Researcher: The target is 3-aminobutyryl-CoA ammonia lyase from Lentzea aerocolonigenes: MTTASLRVRIGGEEGHYGGGLVDGARVLKLFGDVLTEITVRTDGDEGLLSEYTEVKFHAPVRPGDFIEARGSVVRETRLRRVVELTAHKVIAARPDKAETAAEVLAEPELVCTATATTVVPREGS

The starting antibody Fv, numbered sequentially along its heavy (H:) and light (L:) chains, is: VH: QVQLVQSGAEVKKPGASVKVSCKASGYTSTNIIINWVRQAPGQGLEWIGWIKLKTGFTKYNEKFKGRVTMTRDTSISTAYMELSRLRSDDTAVYYCATDANYTVLVLAYWGQGTLVTVSS VL: DIQMTQSPSSLSASVGDRVTITCKASQNIDDYLAWFQQKPGKAPKALIYSATNLQSGVPSRFSGSGSGTDFTLTISSLQPEDFATYYCQQVSSAPETFGQGTKLEIK

Predicted structure:
Amino acid sequence: MTTASLRVRIGGEEGHYGGGLVDGARVLKLFGDVLTEITVRTDGDEGLLSEYTEVKFHAPVRPGDFIEARGSVVRETRLRRVVELTAHKVIAARPDKAETAAEVLAEPELVCTATATTVVPREGS
Amino acid sequence: QVQLVQSGAEVKKPGASVKVSCKASGYTSTNIIINWVRQAPGQGLEWIGWIKLKTGFTKYNEKFKGRVTMTRDTSISTAYMELSRLRSDDTAVYYCATDANYTVLVLAYWGQGTLVTVSS
Amino acid sequence: DIQMTQSPSSLSASVGDRVTITCKASQNIDDYLAWFQQKPGKAPKALIYSATNLQSGVPSRFSGSGSGTDFTLTISSLQPEDFATYYCQQVSSAPETFGQGTKLEIK
Repeated sequence: MTTASLRVRIGGEEGHYGGGLVDGARVLKLFGDVLTEITVRTDGDEGLLSEYTEVKFHAPVRPGDFIEARGSVVRETRLRRVVELTAHKVIAARPDKAETAAEVLAEPELVCTATATTVVPREGS
Repeated sequence: QVQLVQSGAEVKKPGASVKVSCKASGYTSTNIIINWVRQAPGQGLEWIGWIKLKTGFTKYNEKFKGRVTMTRDTSISTAYMELSRLRSDDTAVYYCATDANYTVLVLAYWGQGTLVTVSS
Repeated sequence: DIQMTQSPSSLSASVGDRVTITCKASQNIDDYLAWFQQKPGKAPKALIYSATNLQSGVPSRFSGSGSGTDFTLTISSLQPEDFATYYCQQVSSAPETFGQGTKLEIK
């Protein structure tokens, strides 16, 4: 079973509007990087994201949070890799305590789940 | 138009090995996946596995794992399937086949078939 | 492994008849199913991909339906050239598997 994971810290410049939240699209970009690694492992090619069949946002993400994305191939046909994706907050920013405060969570908080499909397009088509 | 041309018929004794070739032409992509499917006389179709011509990545039907090896030679656009430790019930027509394109999951192009006869 | 069970195993019909062949998967395969026609001494010919989509060059009298576990190939008005053996194939996961075949014979 092919898997991949990536952990990043969400930068301050990634905040959206004055609410101090991160656009859901940022998590999808992280999933995109995980999907690319999976396709490199399965196909020797960066591949192409063909579709998301489901995306659910379970909790907000803030600048300063550390997010860990994980992907696991759950269906592999000759042409397609179907991947289940999860993103967890493992370190939470705590601006309520102090501007630079953060907390290592005892239990990672689920922030996003998704299902996506990658393919490898032909060259020169 | 994709064309798949296979090597000729083979007669083998039990315990021997056979290597069937499949030359692909008429395609515009290096990411062609060659599938191998066999059909025993009077029987249905049985998937053996596939090989990605560009990378050499393979997937084998567990039934044949340990006895089947798929390879390729990209310089002549040819895939190979070798089946070892042959038994009489390996007598079949062996086909290579590939998908219509990289998004359509159907074996649209087939070779002419290679009869492998295993007899004592 | 996913088992594919076709019904019937054989069928006799006349030119002009409507024929239905079914294929049942032992577990959900979504729409990852193809249909093939095979005549004696020939390689299989693809008819339907993704359960319902007609392959290029295949007459419109052929159609596919279903998803999940239950699938159907329909020939709306049999022609003399349609007498052959038909196979379904699941392409959802390895090992990819074919149904046992349905032989369609002239009555």

Modeller: Every structure and binding change here is a computational prediction, not an observation.

Researcher: Step 1 makes H:I33M, H:K54H and H:D99E. H:I33 lies against target R78, H:K54 pairs with target E123, and H:D99 pairs with R78 while touching target L79. Would the binder become poorer?

Modeller: No, it is predicted to be about as good, so the start remains the template, our running best. H:M33 and H:E99 preserve the old contacts, while H:H54 trades the salt bridge for a hydrogen bond to target D45, perhaps an even exchange.

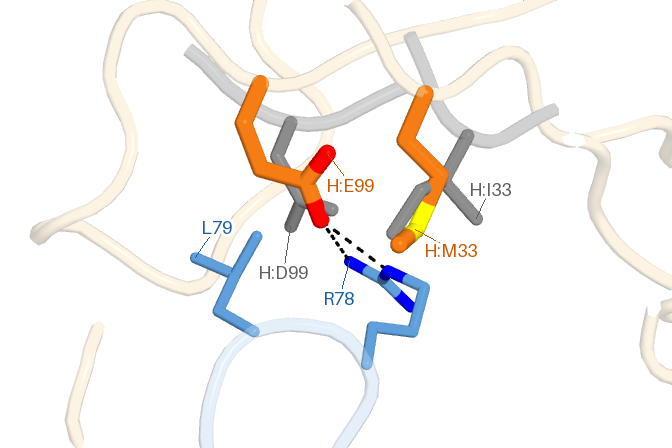
H:D99E and H:I33M beside R78 and L79, with old side chains gray, new ones orange and target residues blue. Here and below, any dashes link polar atoms that lie close in one sampled model; some don't hold up in repeat predictions, and the text doesn't count them.

Researcher: Step 2 makes H:I33L, against R78, and H:L105M, against target T77, R78 and L79. True or false: this binds less tightly.

Modeller: False; it is predicted to bind more tightly and becomes the template. Both residues keep their partners, and H:S29 gains contact with E123. Better hydrophobic fit is plausible, though the contacts reveal little.

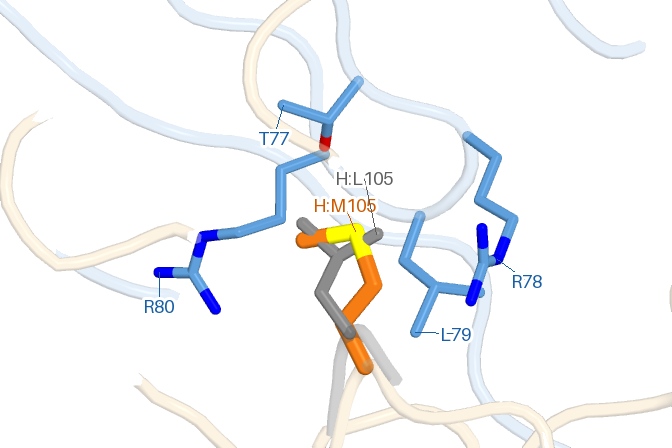
H:L105M beside target T77 through R80.

Researcher: Step 3 makes H:T28Q, H:T30R and L:Y32Q. H:T28 touches target S125, H:T30 has no steady partner, and L:Y32 rests on target R75. Is that an upgrade?

Modeller: No, a large predicted downgrade, with no reliable bound structure. Losing the aromatic ring against R75 may contribute.

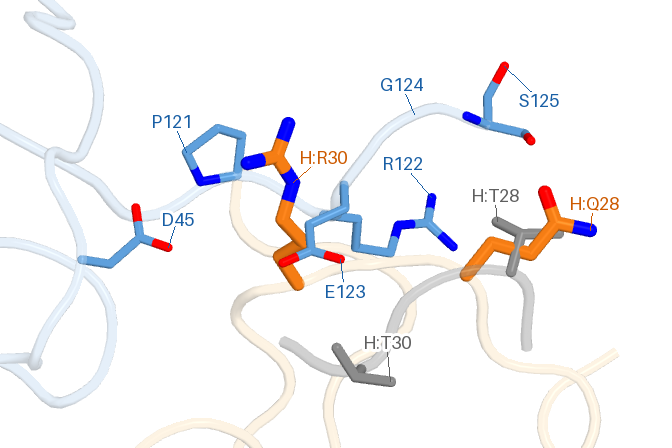
H:T28Q and H:T30R overlaid on the template's pose, near target P121 through S125.

Researcher: Step 4 makes H:N35W, H:Y102L and L:D30E. H:N35 grazes R78, H:Y102 covers target V119 and P121, and L:D30 pairs with R75. Would this hold on more firmly?

Modeller: No, far less firmly, by prediction. No convincing complex emerges; tryptophan might crowd the space around R78.

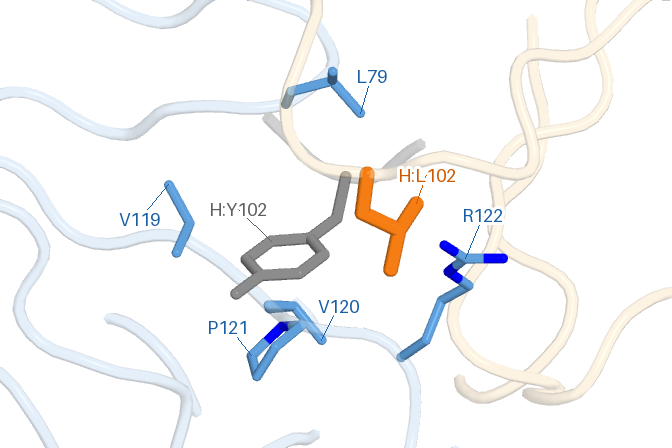
H:Y102L overlaid on the template's pose, near target V119 through R122.

Researcher: Evaluate step 5: L:I29R, L:D30L and L:V91L. L:I29 brushes R75, L:D30 forms a salt bridge with it, and L:V91 skims T77 and R78.

Modeller: It is expected to underperform the template badly, and its placement is uncertain. Removing an acid and adding a positive charge near R75 probably turns attraction into repulsion.

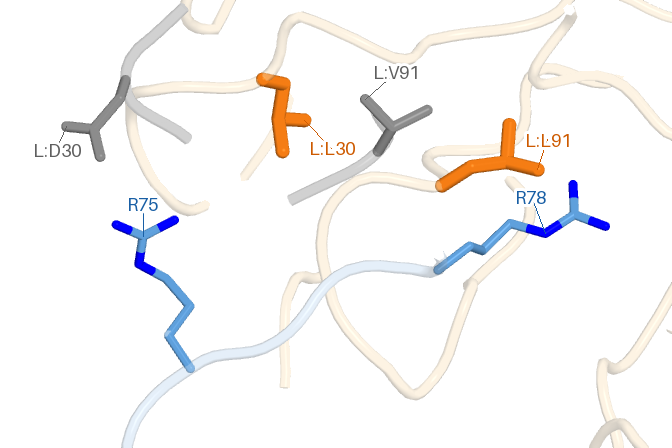
L:V91L and L:D30L with target R75 and R78.

Researcher: Step 6 is H:M105E alone, replacing the methionine against T77, R78 and L79. Should we consider it a downgrade?

Modeller: No, a predicted upgrade, and the new template. Glutamate still lies along R78 and L79, but adds hydrogen bonds to T77 and the backbone of target L79 and R80, plus a salt bridge to R80. It likely suits this basic loop by supplying both packing and complementary charge.

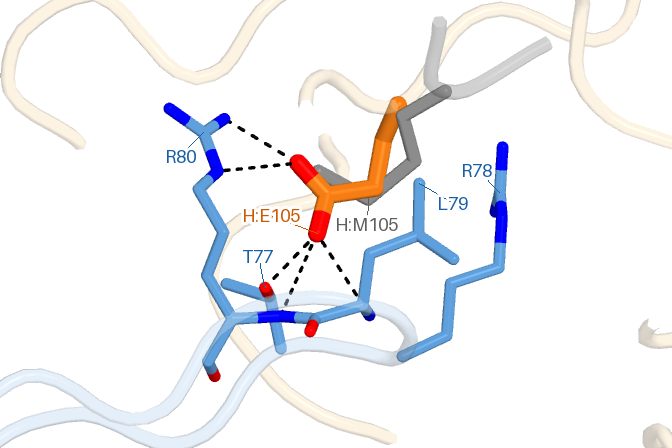
H:M105E beside target T77 through R80.

Researcher: Step 7 makes H:V106E and H:L107S. The valine hardly reaches R78, while the leucine presses against it. Would the binder become poorer?

Modeller: Yes, poorer in the prediction. H:S107 and the backbone of H:E106 hydrogen-bond to R78, but H:D99 loses its packing against R78 and L79. Extra polar contacts apparently cannot replace a snug enclosure.

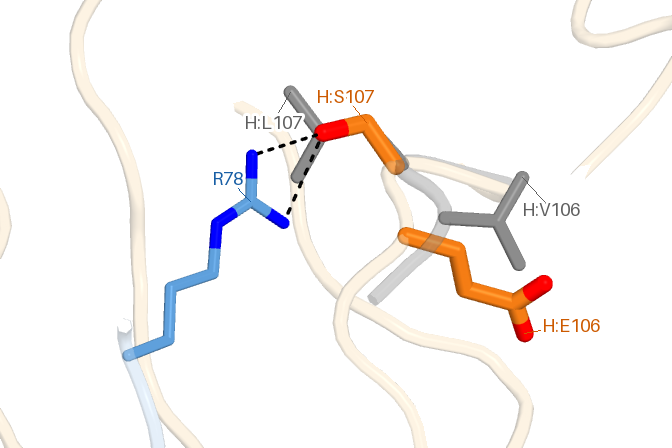
H:L107S and H:V106E at target R78, with the template overlaid on the variant's pose.

Researcher: Step 8 makes H:L33Y, H:K52L and L:V91M. H:L33 touches R78, H:K52 pairs with target D43, and L:V91 skims T77 and R78. True or false: this binds less tightly.

Modeller: False; modelled binding is tighter, and all three carry forward. H:Y33 hydrogen-bonds to target D43 and R81 while contacting R78, L79 and V120. H:L52 rests against D43 and V120, and L:M91 stays peripheral. Tyrosine's combination of ring and hydroxyl may help, but no substitution is isolated.

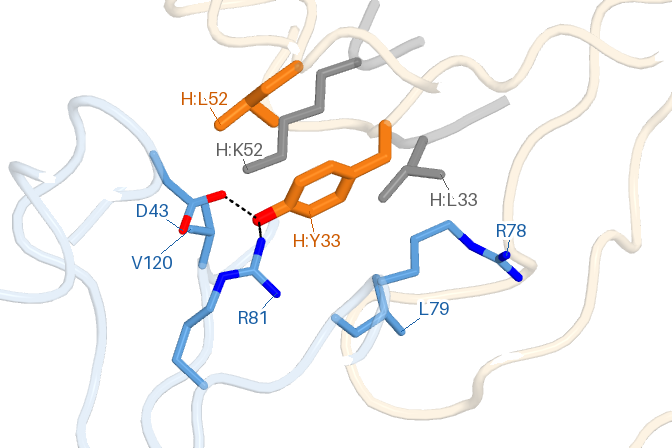
H:L33Y and H:K52L among target D43, R78, L79, R81 and V120.

Researcher: Step 9 makes H:N31M, H:W50E and L:Y32S. H:N31 touches V120 and hydrogen-bonds to the P121 backbone, H:W50 flanks R78, and L:Y32 meets T77 and R80. Is that an upgrade?

Modeller: No, a steep predicted downgrade, without a dependable binding arrangement. Removing two aromatic rings probably costs more than an acid near R78 can repay.

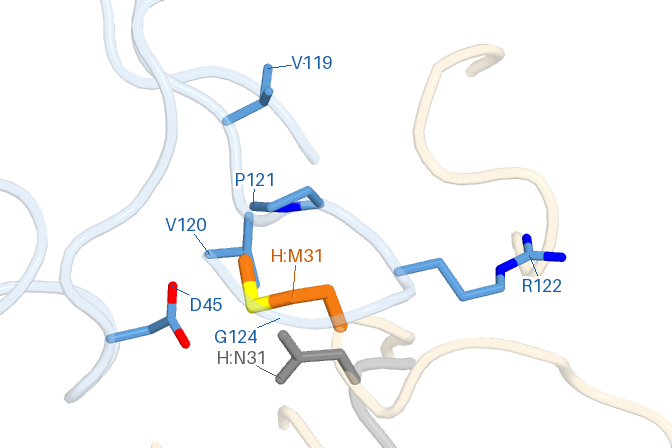
H:N31M overlaid on the template's pose, near target V119 through R122.

Researcher: Step 10 makes H:L53F, H:T103G and L:A94P. H:L53 lacks a steady partner, the H:T103 backbone hydrogen-bonds to R80, and L:A94 grazes target E76. Would this hold on more firmly?

Modeller: Yes, more firmly as modelled, making it the template. L:P94 settles against E76, H:G103 keeps the backbone bond, and H:F53 remains unengaged. H:T28, H:S29 and H:T30 gain hydrogen bonds to target R122 and E123, so part of the benefit may be indirect.

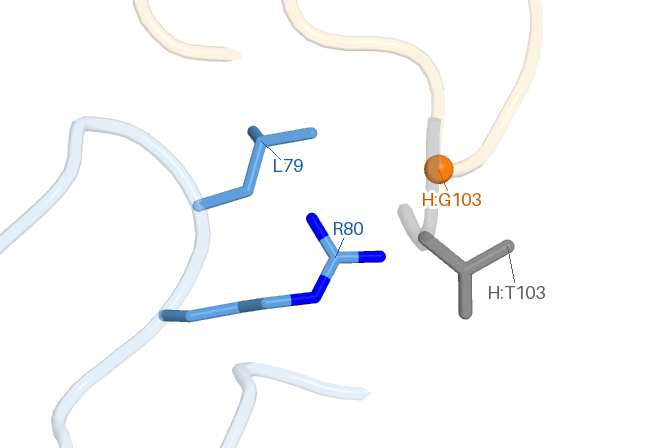
H:T103G beside target L79 and R80.

Researcher: Evaluate step 11: H:L52I, against D43 and V120, and H:G103T, where the backbone bonds to R80.

Modeller: It is predicted to underperform the template. Both positions keep their contacts, but the bonds from H:T28 through H:T30 to R122 and E123 are lost. The beta-branched side chains may subtly reposition the loops.

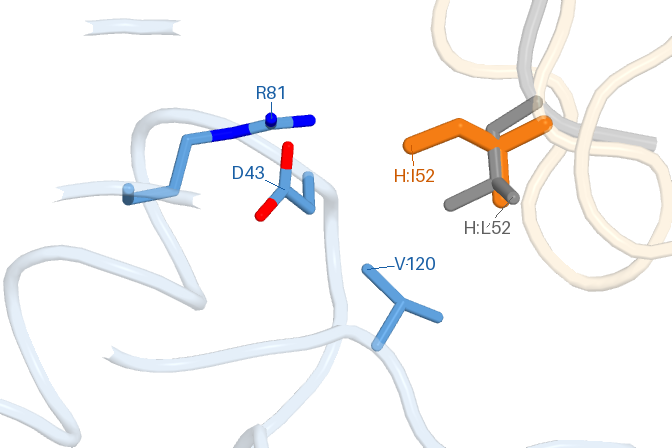
H:L52I beside target D43, R81 and V120.

Researcher: Step 12 makes H:K54T and H:D99I. H:K54 pairs with D45 and bonds to the P121 backbone; H:D99 forms a salt bridge with R78. Should we consider this a downgrade?

Modeller: Yes, a large predicted one. H:T54 has no stable contact, and H:I99 touches only L79. Losing two salt bridges is the likely cause.

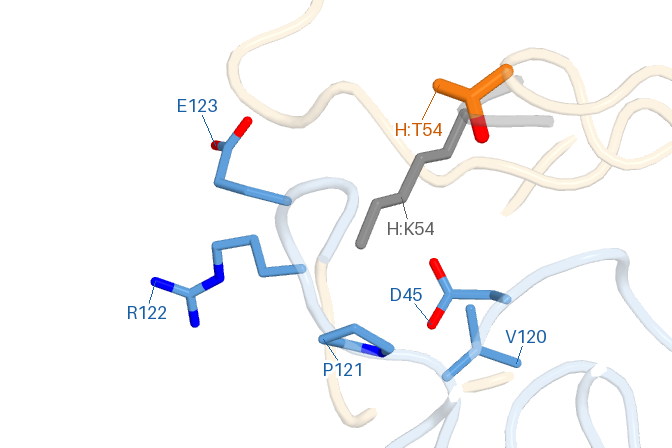
H:K54T near target D45 and V120 through E123.

Researcher: Step 13 makes H:S29H and L:S92V. H:S29 touches R122 and hydrogen-bonds to E123; L:S92 hydrogen-bonds to R75. Would the binder become poorer?

Modeller: Yes, it is expected to be poorer. H:H29 still touches R122 and L:V92 lies against R75, but both hydrogen bonds disappear, suggesting that small hydroxyls suit these charged partners.

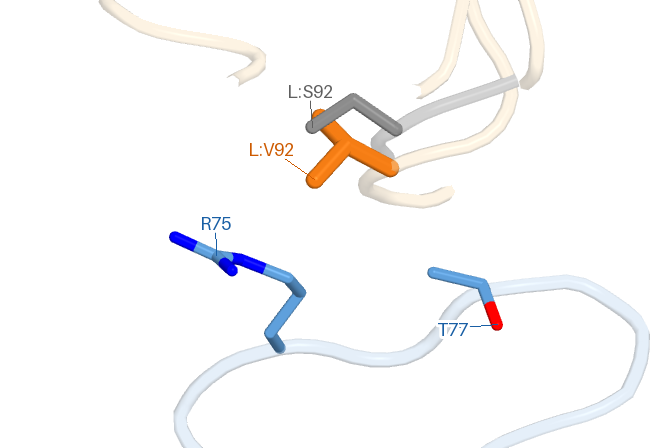
L:S92V beside target R75 and T77.

Researcher: Step 14 makes H:N31S, H:F57Y and L:D30P. H:N31 bonds to the V120 backbone and contacts V120 through R122, H:F57 covers target T42 through G44, and L:D30 pairs with R75. True or false: this binds less tightly.

Modeller: True, far less tightly in the prediction, and the binder shifts. H:Y57 hydrogen-bonds to E76, but H:S31 only brushes R122 and L:P30 disengages. The lost anchors probably outweigh the new bond.

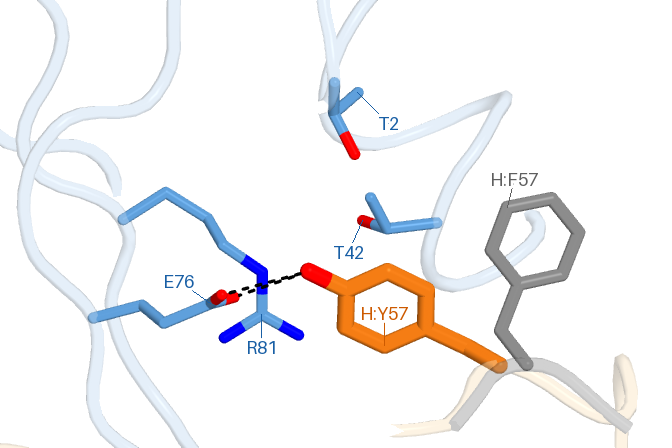
H:F57Y near target T42, E76 and R81, with the template overlaid on the variant's pose.

Researcher: Step 15 makes H:Y33I, H:L52K and H:E105P. H:Y33 bonds to D43 and R81, H:L52 touches D43 and V120, and H:E105 grips T77 through R80. Is that an upgrade?

Modeller: No, a severe predicted downgrade, with no trustworthy placement. The first two restore starting residues that allowed a bound structure, so suspicion falls on proline, which removes the acid and constrains the backbone.

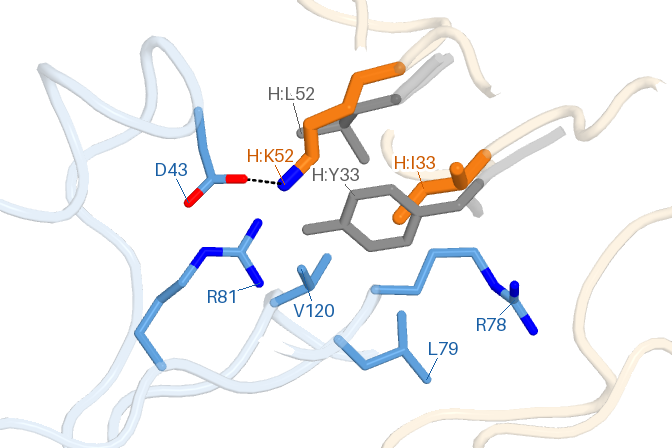
H:Y33I and H:L52K with target D43, R78, R81 and V120.

Researcher: Step 16 makes H:E105Q, L:Y32N and L:M91R. H:E105 pairs with R80, L:Y32 rests on R75 and T77, and L:M91 skims T77 and R78. Would this hold on more firmly?

Modeller: No, the computed hold is much weaker, and the complex is unresolved. Neutralizing an acid and adding arginine probably disfavors this basic patch, and a ring is lost too.

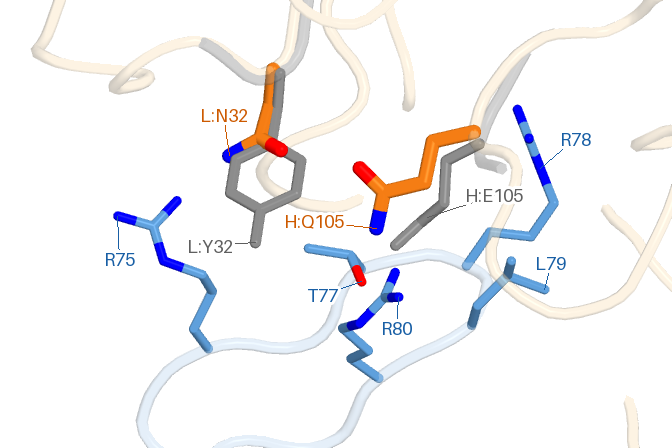
H:E105Q and L:Y32N overlaid on the template's pose, near target R75 and T77 through R80.

Researcher: Evaluate step 17: H:N35G, H:T55R and L:S92D. H:N35 hydrogen-bonds to R78, H:T55 to the D43 backbone, and L:S92 to R75.

Modeller: It is predicted to fall far below the template. L:D92 gains a salt bridge to R75, but H:G35 loses R78 and H:R55 only touches G44. The missing hydrogen bonds, including others to R122 and E123, may outweigh that gain.

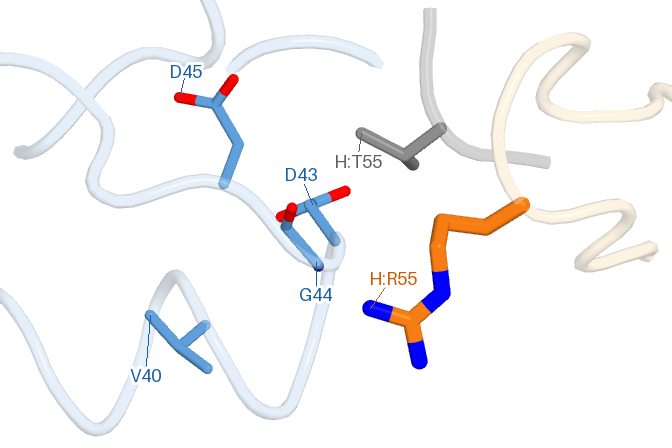
H:T55R near target V40 and D43 through D45.

Researcher: Which design is best overall?

Modeller: The step 10 template, predicted to bind far better than the start: VH: QVQLVQSGAEVKKPGASVKVSCKASGYTSTNIYINWVRQAPGQGLEWIGWILFKTGFTKYNEKFKGRVTMTRDTSISTAYMELSRLRSDDTAVYYCATDANYGVEVLAYWGQGTLVTVSS VL: DIQMTQSPSSLSASVGDRVTITCKASQNIDDYLAWFQQKPGKAPKALIYSATNLQSGVPSRFSGSGSGTDFTLTISSLQPEDFATYYCQQMSSPPETFGQGTKLEIK

Relative to the start, it carries H:I33Y, H:K52L, H:L53F, H:T103G, H:L105E, L:V91M and L:A94P.

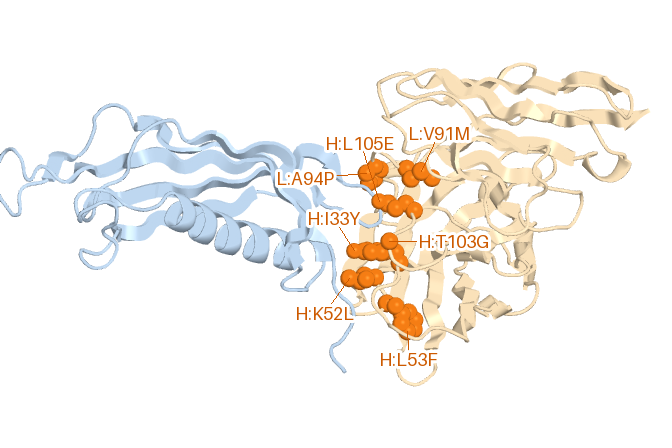
The final complex, with the target pale blue, the binder pale orange and changed side chains as orange spheres.

Researcher: What does this target want from a binder?

Modeller: The predictions favor acids facing its arginines: L:D30 at R75, H:D99 and L:E96 at R78, and H:E105 at R80, the only gain traced to a single substitution. They also favor enclosing R78 with aromatic H:Y33 and H:W50, aliphatic H:L107 and polar H:N35. Around D43, hydrophobic H:L52 and H:F57 provide packing, while positive H:K54 meets D45. Small polar residues from H:T28 to H:N31 hold V120 through E123.

They disfavor removing salt bridges, adding positive charge near the arginines, and exchanging packing residues such as L:Y32 or H:L107 for smaller polar ones. Those warnings come from combined substitutions, so each position's share remains uncertain.